# Fitting a minibinder to the acidic and aromatic surface of RimI

How do you cover a surface where aromatic rings sit among carboxylates? The rings offer nonpolar packing, but the acids are costly to strip of water unless they get polar partners in return. That is the problem at this site on the bacterial ribosomal protein S18 acetylase RimI, paired here with a 71-residue minibinder.

Target sequence: MGFTVRIAVAGDYEAVAKIMYQVQKLHVDWRPDIYQDNPYFFDEDYYSFLLDKGSMYVAETEGKVVGVLGIDRRHIENPAQVTRDVIFIDSMAVDAEYRGKGIGHLFFDKVKAIKEEEGLDGIELQVNARNAAAREMYRKCGFTEKSINMELL

Starting binder: MLIIDVDDREAMFAVLRFLDEELGFTVGPSLPDDPDGKAQMNKLEDGRYRIYVYTRNPEKIRRIRALGLVR

Structure prediction before any mutation:
């Protein structure tokens, strides 16, 4: 079974939304004290904005969309920090039935290619502390911890 | 946190573009536990576009309020 990564198009909305809502459910399950169901977070007009931005990619197999990658480009410049340009991975999600098949690595390869092509300084993301599978995959891809947010309840 | 409600799709696009391109917010659907620097949009049941903007930066707050759209 082969997967390809391509830029998202308007016709992908239903499949992309399905995957995005699966990820919302995971976050609610991990931290119900923080996250709750929000049926309004990924409508078709918001999707259209993200498409216009050119920041959404999908993974597909045999015409079926099974993964979503959303990125942002960030220019960081302020008096206290070294000026840098990075890609922030806003979303990296795989349909529940297709997890563990290497799609996340394909998305990471795509992000690395963009970083190299555009001469950017790095790739950044935030990952839920309870998401052990994603954390392990990012570690194997060479990510290290940038900073840690702590809480005392 | 600031809230902007607009009725018009093009107004919503313009606000999101301003936050993204001019002020450097991360505009996307992800739900971080520390949302500082994030902007999110929800299309409400009544059809309004509600934009949540998370920032502690006083200058960004001033510029966002200058739009005259903050709830």
């Amino acid at each position: 079974m082969g997967f390809t990564v391509r830029i998202a198009v308007a016709g992908d909305y239903e499949a992309v939304a399905k995957i995005m809502y699966q990820v919302q459910k995971l976050h609610v399950d991990w931290r119900p004290d923080i996250y709750q169901d929000n049926p309004y977070f990924f409508d078709e007009d918001y999707y259209s904005f993200l498409l216009d931005k050119g920041s959404m990619y999908v993974a597909e197999t045999e015409g079926k969309v099974v993964g979503v990658l959303g990125i942002d480009r960030r220019h960081i410049e302020n008096p206290a920090q070294v000026t840098r340009d990075v890609i922030f991975i806003d979303s990296m999600a795989v349909d529940a039935e297709y997890r563990g098949k290497g799609i996340g690595h394909l998305f990471f390869d795509k992000v690395k290619a963009i970083k190299e092509e555009e001469g950017l300084d790095g790739i950044e993301l935030q990952v839920n502390a309870r998401n052990a599978a994603a954390r392990e995959m990012y570690r194997k891809c060479g990510f290290t911890e940038k900073s840690i947010n702590m809480e005392l309840l | 946190m600031l809230i902007i409600d607009v009725d018009d799709r093009e107004a919503m696009f313009a606000v999101l573009r301003f936050l993204d391109e001019e002020l450097g917010f991360t505009v996307g659907p992800s739900l971080p536990d520390d949302p500082d620097g994030k902007a999110q949009m929800n299309k409400l049941e009544d059809g309004r576009y509600r934009i949540y903007v998370y920032t502690r930066n006083p200058e960004k707050i001033r510029r966002i309020r200058a739009l005259g759209l903050v709830r």

All structures and binding outcomes below are computed predictions, not measurements. Each variant is made from and compared with the baseline, meaning the best design so far.

## Histidine in place of Tyr49

The variant with histidine in place of Tyr49, in the binder's third strand, is predicted to underperform the baseline in binding. Tyrosine both rests against target Asp45 and hydrogen-bonds to it, whereas histidine keeps only the packing. The shorter side chain probably cannot reach as the hydroxyl does, and new contacts from binder Arg9 and Met41 do not compensate. Tyr49 stays.

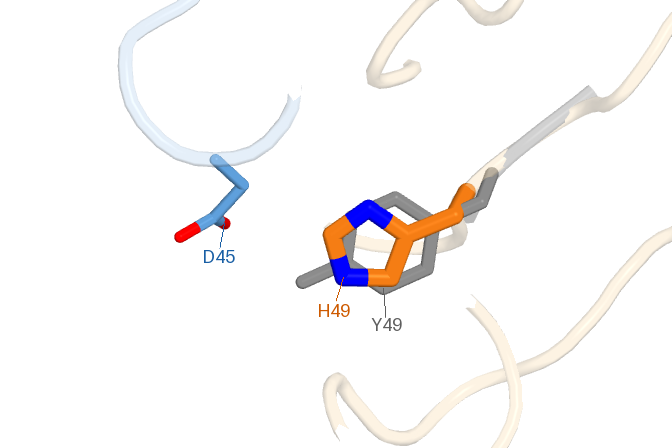
Histidine (orange) in place of binder Tyr49 (gray), with target Asp45 in blue. Dashes in these pictures mark polar contacts in a single prediction; a bond that most other predictions lack is treated as absent in the text.

## Tyrosine in place of Pro29

The binder with tyrosine in place of loop residue Pro29 should bind less avidly than the baseline. Proline nestles among target Met20, Phe41, Phe42 and Leu50. Tyrosine keeps all but Leu50 and adds a backbone hydrogen bond to target Asp90. Proline's compact, rigid ring may suit this nonpolar patch better, and it is retained.

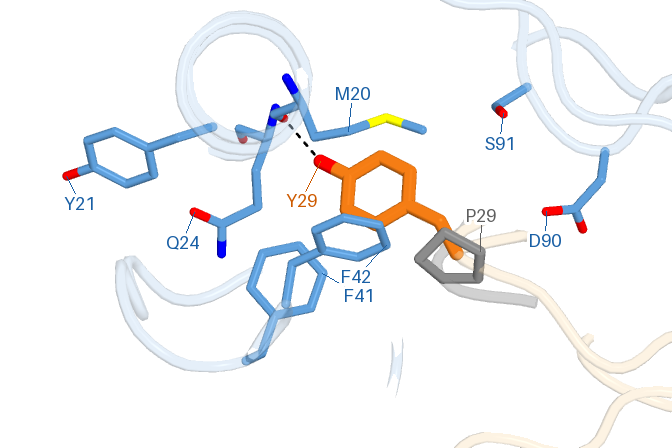
Tyrosine in place of binder Pro29, with target residues including Met20, Phe41, Phe42 and Asp90.

## Serine in place of Arg9

With serine in place of Arg9 in the binder's first helix, predicted affinity falls. Arginine forms a salt bridge with target Asp45, which the short, neutral serine hardly reaches. Losing that charge pair is the likely cost, although binder Pro29 also leaves target Leu50. The baseline stands.

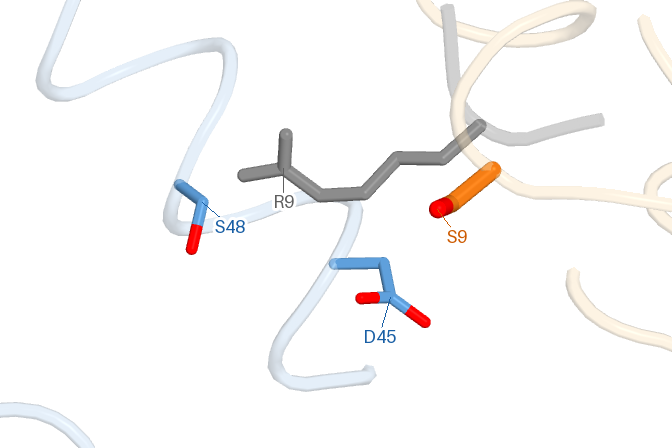
Serine in place of binder Arg9, with target Asp45 and Ser48.

## Glutamine in place of Asp33, serine in place of Lys38

Given glutamine in place of the binder's loop residue Asp33 and serine in place of Lys38 in its second strand, affinity will probably decrease. Glutamine preserves the backbone hydrogen bond to target Tyr35 and adds packing there and against target Ile34, while binder Leu31 loses its packing with Tyr35. Serine gives up the salt bridge to target Asp90. That loss is a plausible cause, but the changes are not tested separately. Neither is kept.

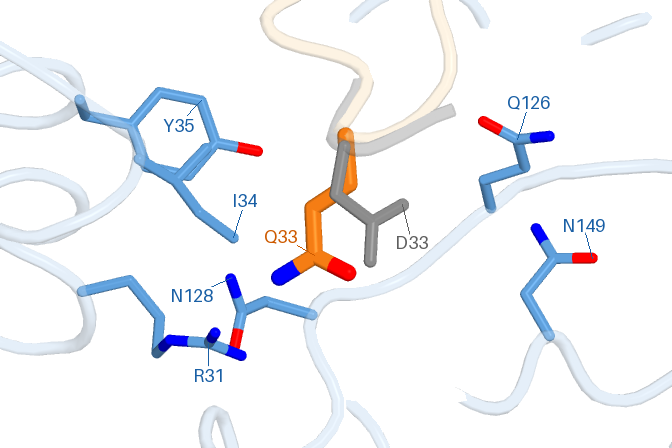
Glutamine in place of binder Asp33, with target residues including Ile34, Tyr35 and Gln126.

## Tryptophan in place of Met41

In modelled binding, the variant with tryptophan in place of Met41, in the binder's second strand, falls far short of the baseline. Methionine lies against target Tyr46, but the variant cannot be placed reliably on the target. A rigid indole may be too bulky for a space that a flexible chain fits. Met41 stays.

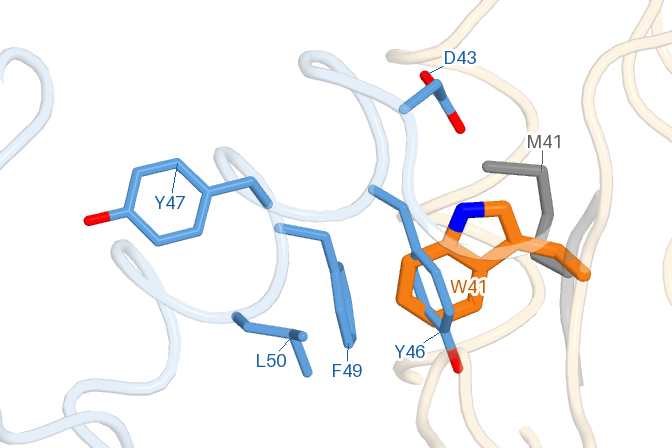
Tryptophan in place of binder Met41, laid onto the earlier design's pose, with target residues including Asp43, Tyr46 and Phe49.

## Phenylalanine in place of Met41

The binder with phenylalanine in place of Met41 should bind far less avidly than the baseline. The new residue packs against target Asp45 and Tyr46 and makes a backbone hydrogen bond to the latter. However, binder Leu16 and Gly28 lose their hold on Tyr46, and binder Met12 loses Asp45. The ring seems to make its contacts at its neighbours' expense, and the change is dropped.

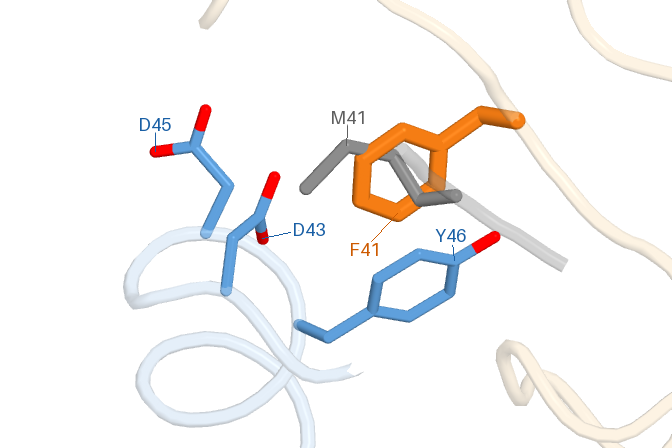
Phenylalanine in place of binder Met41, with target Asp43, Asp45 and Tyr46.

## Lysine in place of Val27, tryptophan in place of Met41

With lysine in place of the binder's loop residue Val27 and tryptophan in place of Met41, predicted affinity falls steeply. Valine touches target Tyr46 and Phe49, and its backbone bonds to target Lys53. The variant has no dependable pose to compare. Since tryptophan alone already produces a large loss, this says little about lysine. Neither change is kept.

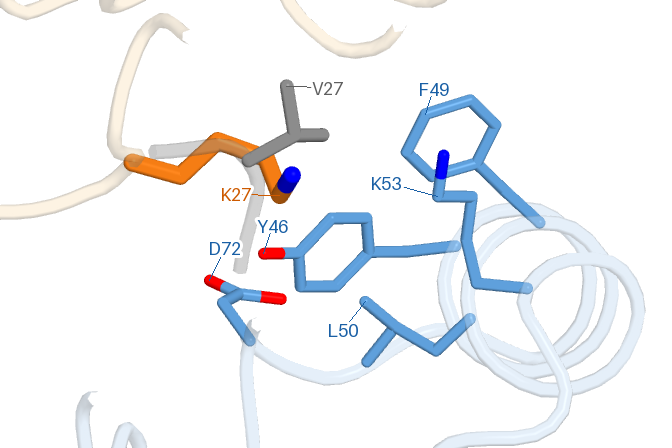
Lysine in place of binder Val27, with target residues including Tyr46, Phe49 and Lys53.

## Arginine in place of Asn42

With arginine in place of Asn42 in the binder's second strand, affinity will probably decrease. Asparagine hydrogen-bonds to target Asn38 and sits against target Tyr40, while arginine merely grazes target Asp43. Binder Leu31 also lets go of target Tyr35. The long side chain apparently cannot reproduce the amide's close fit, and Asn42 remains.

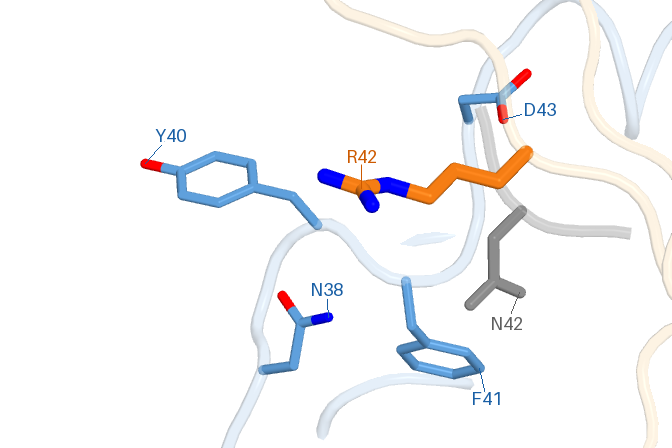
Arginine in place of binder Asn42, with target Asn38, Tyr40, Phe41 and Asp43.

## Glutamate in place of Arg9, tyrosine in place of Ser30

The variant with glutamate in place of Arg9 and tyrosine in place of loop residue Ser30 is predicted to underperform the baseline by a wide margin. No trustworthy pose emerges. Glutamate would put a negative charge where arginine pairs with target Asp45, and tyrosine may crowd the spot where serine hydrogen-bonds to target Asp90. Either could be responsible, and both are discarded.

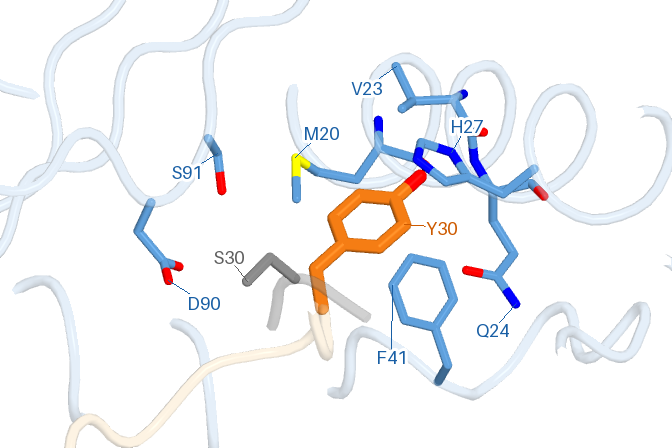
Tyrosine in place of binder Ser30, with target residues including Gln24, His27, Asp90 and Ser91.

## Tyrosine in place of Met41

The binder with tyrosine in place of Met41 should bind much less avidly than the baseline. Tyrosine still packs against target Tyr46 and adds hydrogen bonds to its backbone and to target Asp43. But the binder shifts, and its Met12, Phe13 and Leu16 lose packing with target Asp45, Ser48 and Tyr46, respectively. All three aromatic replacements suggest that a ring fits poorly here, even with added hydrogen bonds. Methionine stays.

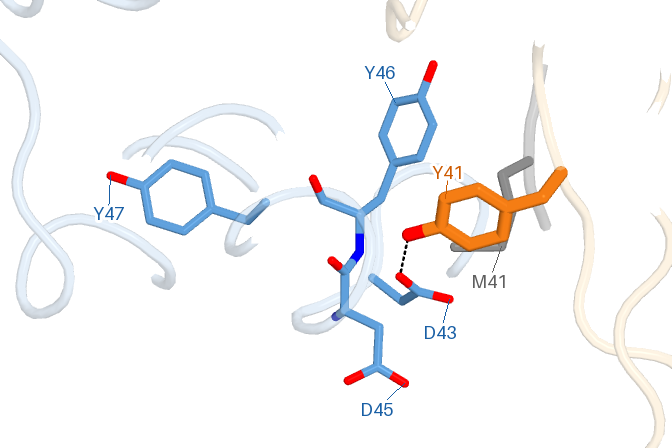
Tyrosine in place of binder Met41, with target Asp43, Asp45, Tyr46 and Tyr47.

## Arginine in place of Gly28

With arginine in place of the binder's loop residue Gly28, computed affinity falls. The backbone hydrogen bond to target Tyr46 survives, and arginine adds a salt bridge, a hydrogen bond and packing with target Asp90. Meanwhile, binder Ser30 loses its side-chain grip on Asp90, and binder Lys38 ends up near the like-charged target Arg74. Arginine seems to compete for an acid that already has partners. Glycine is retained.

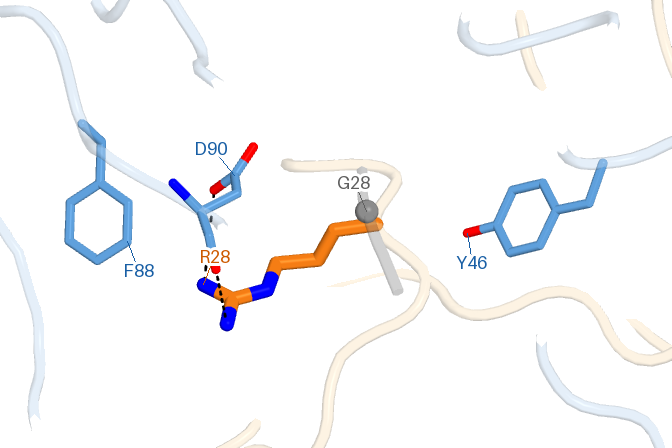
Arginine in place of binder Gly28, with target Tyr46, Phe88 and Asp90.

## Asparagine in place of Phe13, histidine in place of Ser30

Given asparagine in place of Phe13 in the binder's first helix and histidine in place of Ser30, affinity will probably decrease sharply. Phenylalanine covers target Ser48 and Phe49, whereas asparagine only brushes Phe49. Histidine loses serine's hydrogen bonds to target Asp90, and the adjacent binder Pro29 and Leu31 lose contacts too. Both regions suffer, so neither change can be singled out. The baseline stands.

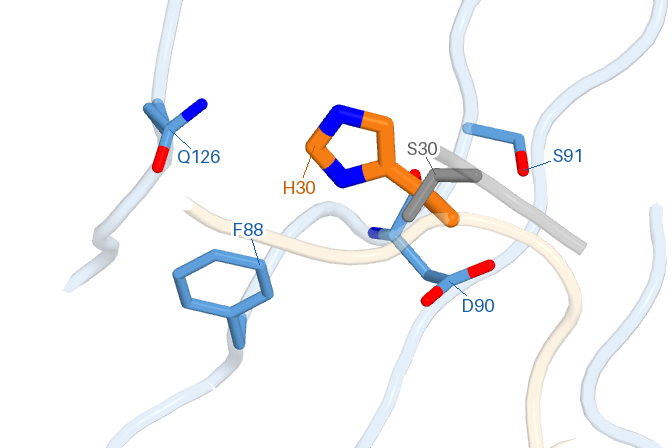
Histidine in place of binder Ser30, with target Phe88, Asp90, Ser91 and Gln126.

## Lysine in place of Phe13

The variant with lysine in place of Phe13 outperforms the baseline in predicted binding. Lysine preserves the packing with target Ser48 and Phe49 while adding a hydrogen bond to Ser48 and a salt bridge to target Asp52. Binder Arg9 also gains contacts with target Asp45 and Ser48. Lysine's hydrocarbon stem probably substitutes for the ring while its charged tip reaches the acid. This variant becomes the baseline.

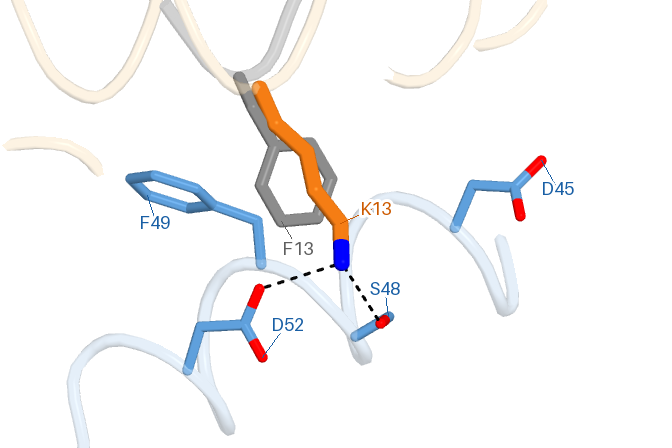
Lysine in place of binder Phe13, with target Asp45, Ser48, Phe49 and Asp52.

## Leucine in place of Phe25, asparagine in place of Lys43

The binder with leucine in place of loop residue Phe25 and asparagine in place of second-strand Lys43 should bind less avidly than the baseline. Phenylalanine has no consistent target contact, and leucine only skims target Asp72. Asparagine keeps the backbone pairing with target Tyr40 and adds a hydrogen bond to target Asp43, but forfeits the salt bridge to target Asp45. The lost charge may explain this, though leucine could contribute. Neither is kept.

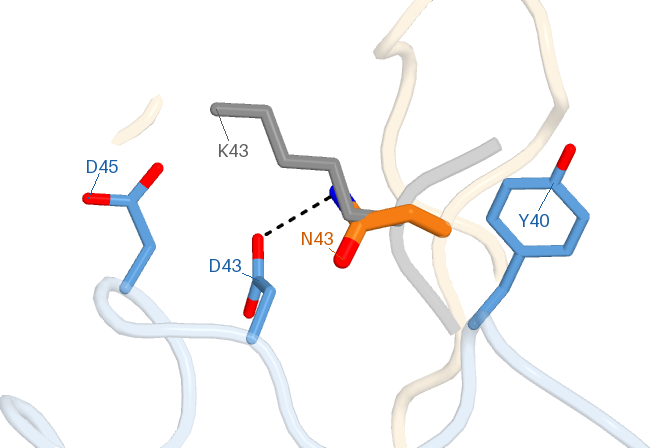
Asparagine in place of binder Lys43, with target Tyr40, Asp43 and Asp45.

## Leucine in place of Asn42

With leucine in place of binder Asn42, modelled affinity falls. Leucine trades the contacts with target Asn38 and Tyr40 for packing against target Phe41, and binder Lys43 and Glu45 lose their hydrogen bonds to Tyr40. Together with the arginine variant, this suggests that the small amide helps align the strand with the target loop. Asn42 stays.

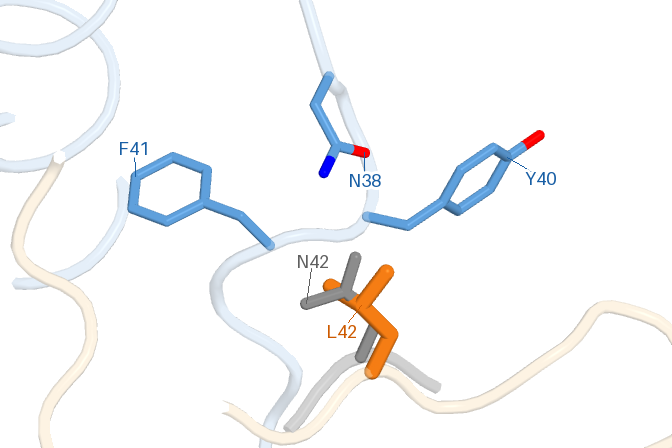
Leucine in place of binder Asn42, with target Asn38, Tyr40 and Phe41.

## Lysine in place of Arg9, serine in place of Asp33

Given lysine in place of binder Arg9 and serine in place of binder Asp33, affinity will probably increase. Lysine retains the packing and salt bridge with target Asp45 but loses the hydrogen bond to target Ser48. Aspartate bonds to target Gln126 in the current baseline, while serine makes a backbone hydrogen bond to target Tyr35. Binder Thr26 also gains packing with target Phe88. These exchanges do not clearly explain the gain or assign it to either change. Both carry forward into the new baseline.

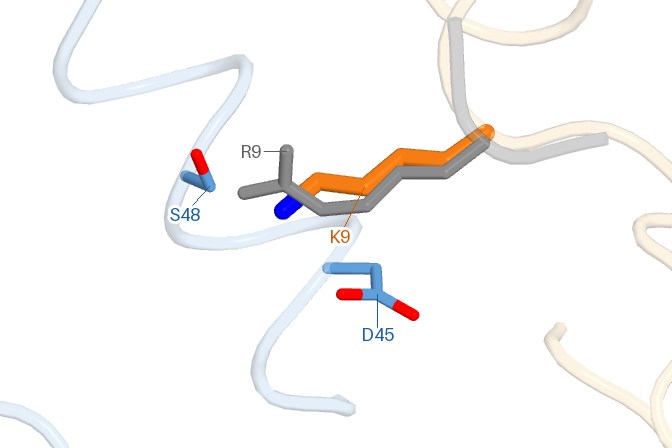
Lysine in place of binder Arg9, with target Asp45 and Ser48.

## Glutamine in place of Phe25

The variant with glutamine in place of Phe25 is expected to underperform the baseline in binding. Phenylalanine's backbone now hydrogen-bonds to target Arg74, whereas glutamine makes no lasting contact. Binder Thr26 swaps its packing with target Phe88 for a hydrogen bond to target Asp72. The ring may help indirectly by shaping the loop, and it is retained.

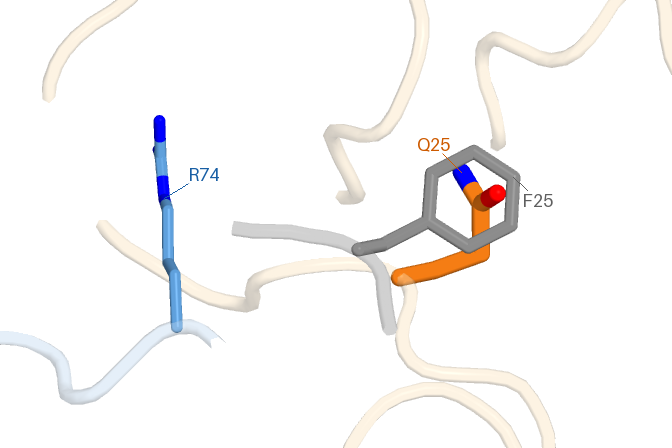
Glutamine in place of binder Phe25, with target Arg74.

## The resulting design

The best design has lysine in place of Arg9, lysine in place of Phe13 and serine in place of Asp33. It is predicted to bind far better than the starting binder, with a confidently modelled interface.

Final sequence: MLIIDVDDKEAMKAVLRFLDEELGFTVGPSLPSDPDGKAQMNKLEDGRYRIYVYTRNPEKIRRIRALGLVR

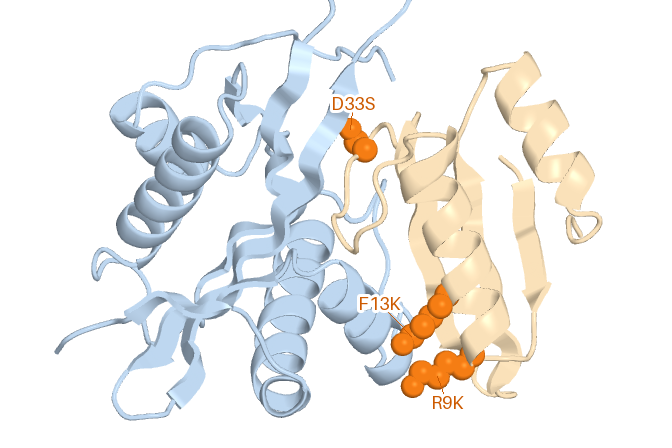
The final complex, with the target pale blue, the binder pale orange and the side chains that differ from the start as orange spheres.

## What RimI wants from a binder

The predictions favor positive side chains facing the target's acids: binder Lys9 and Lys43 at Asp45, Lys13 at Asp52, and Lys38 at Asp90. Binder position 13 is the clearest lesson, since lysine supplies both packing and a charge partner. Shortening or neutralizing these positive residues is disfavored wherever tried, though mostly in paired changes.

Around the target's aromatic rings, the predictions favor compact or flexible nonpolar residues, with binder Leu16 and Met41 against target Tyr46 and binder Pro29 against target Phe41 and Phe42. They also favor keeping the hydrogen bonds from binder Ser30, Asn42 and Tyr49 to target Asp90, Asn38 and Asp45, respectively, and keeping phenylalanine at binder position 25.

Above all, they argue against aromatic rings at binder position 41. Bulky replacements at binder positions 28 and 29, and possibly 30, are disfavored too. In these models, a new contact tends to help only when it leaves the neighbouring ones intact.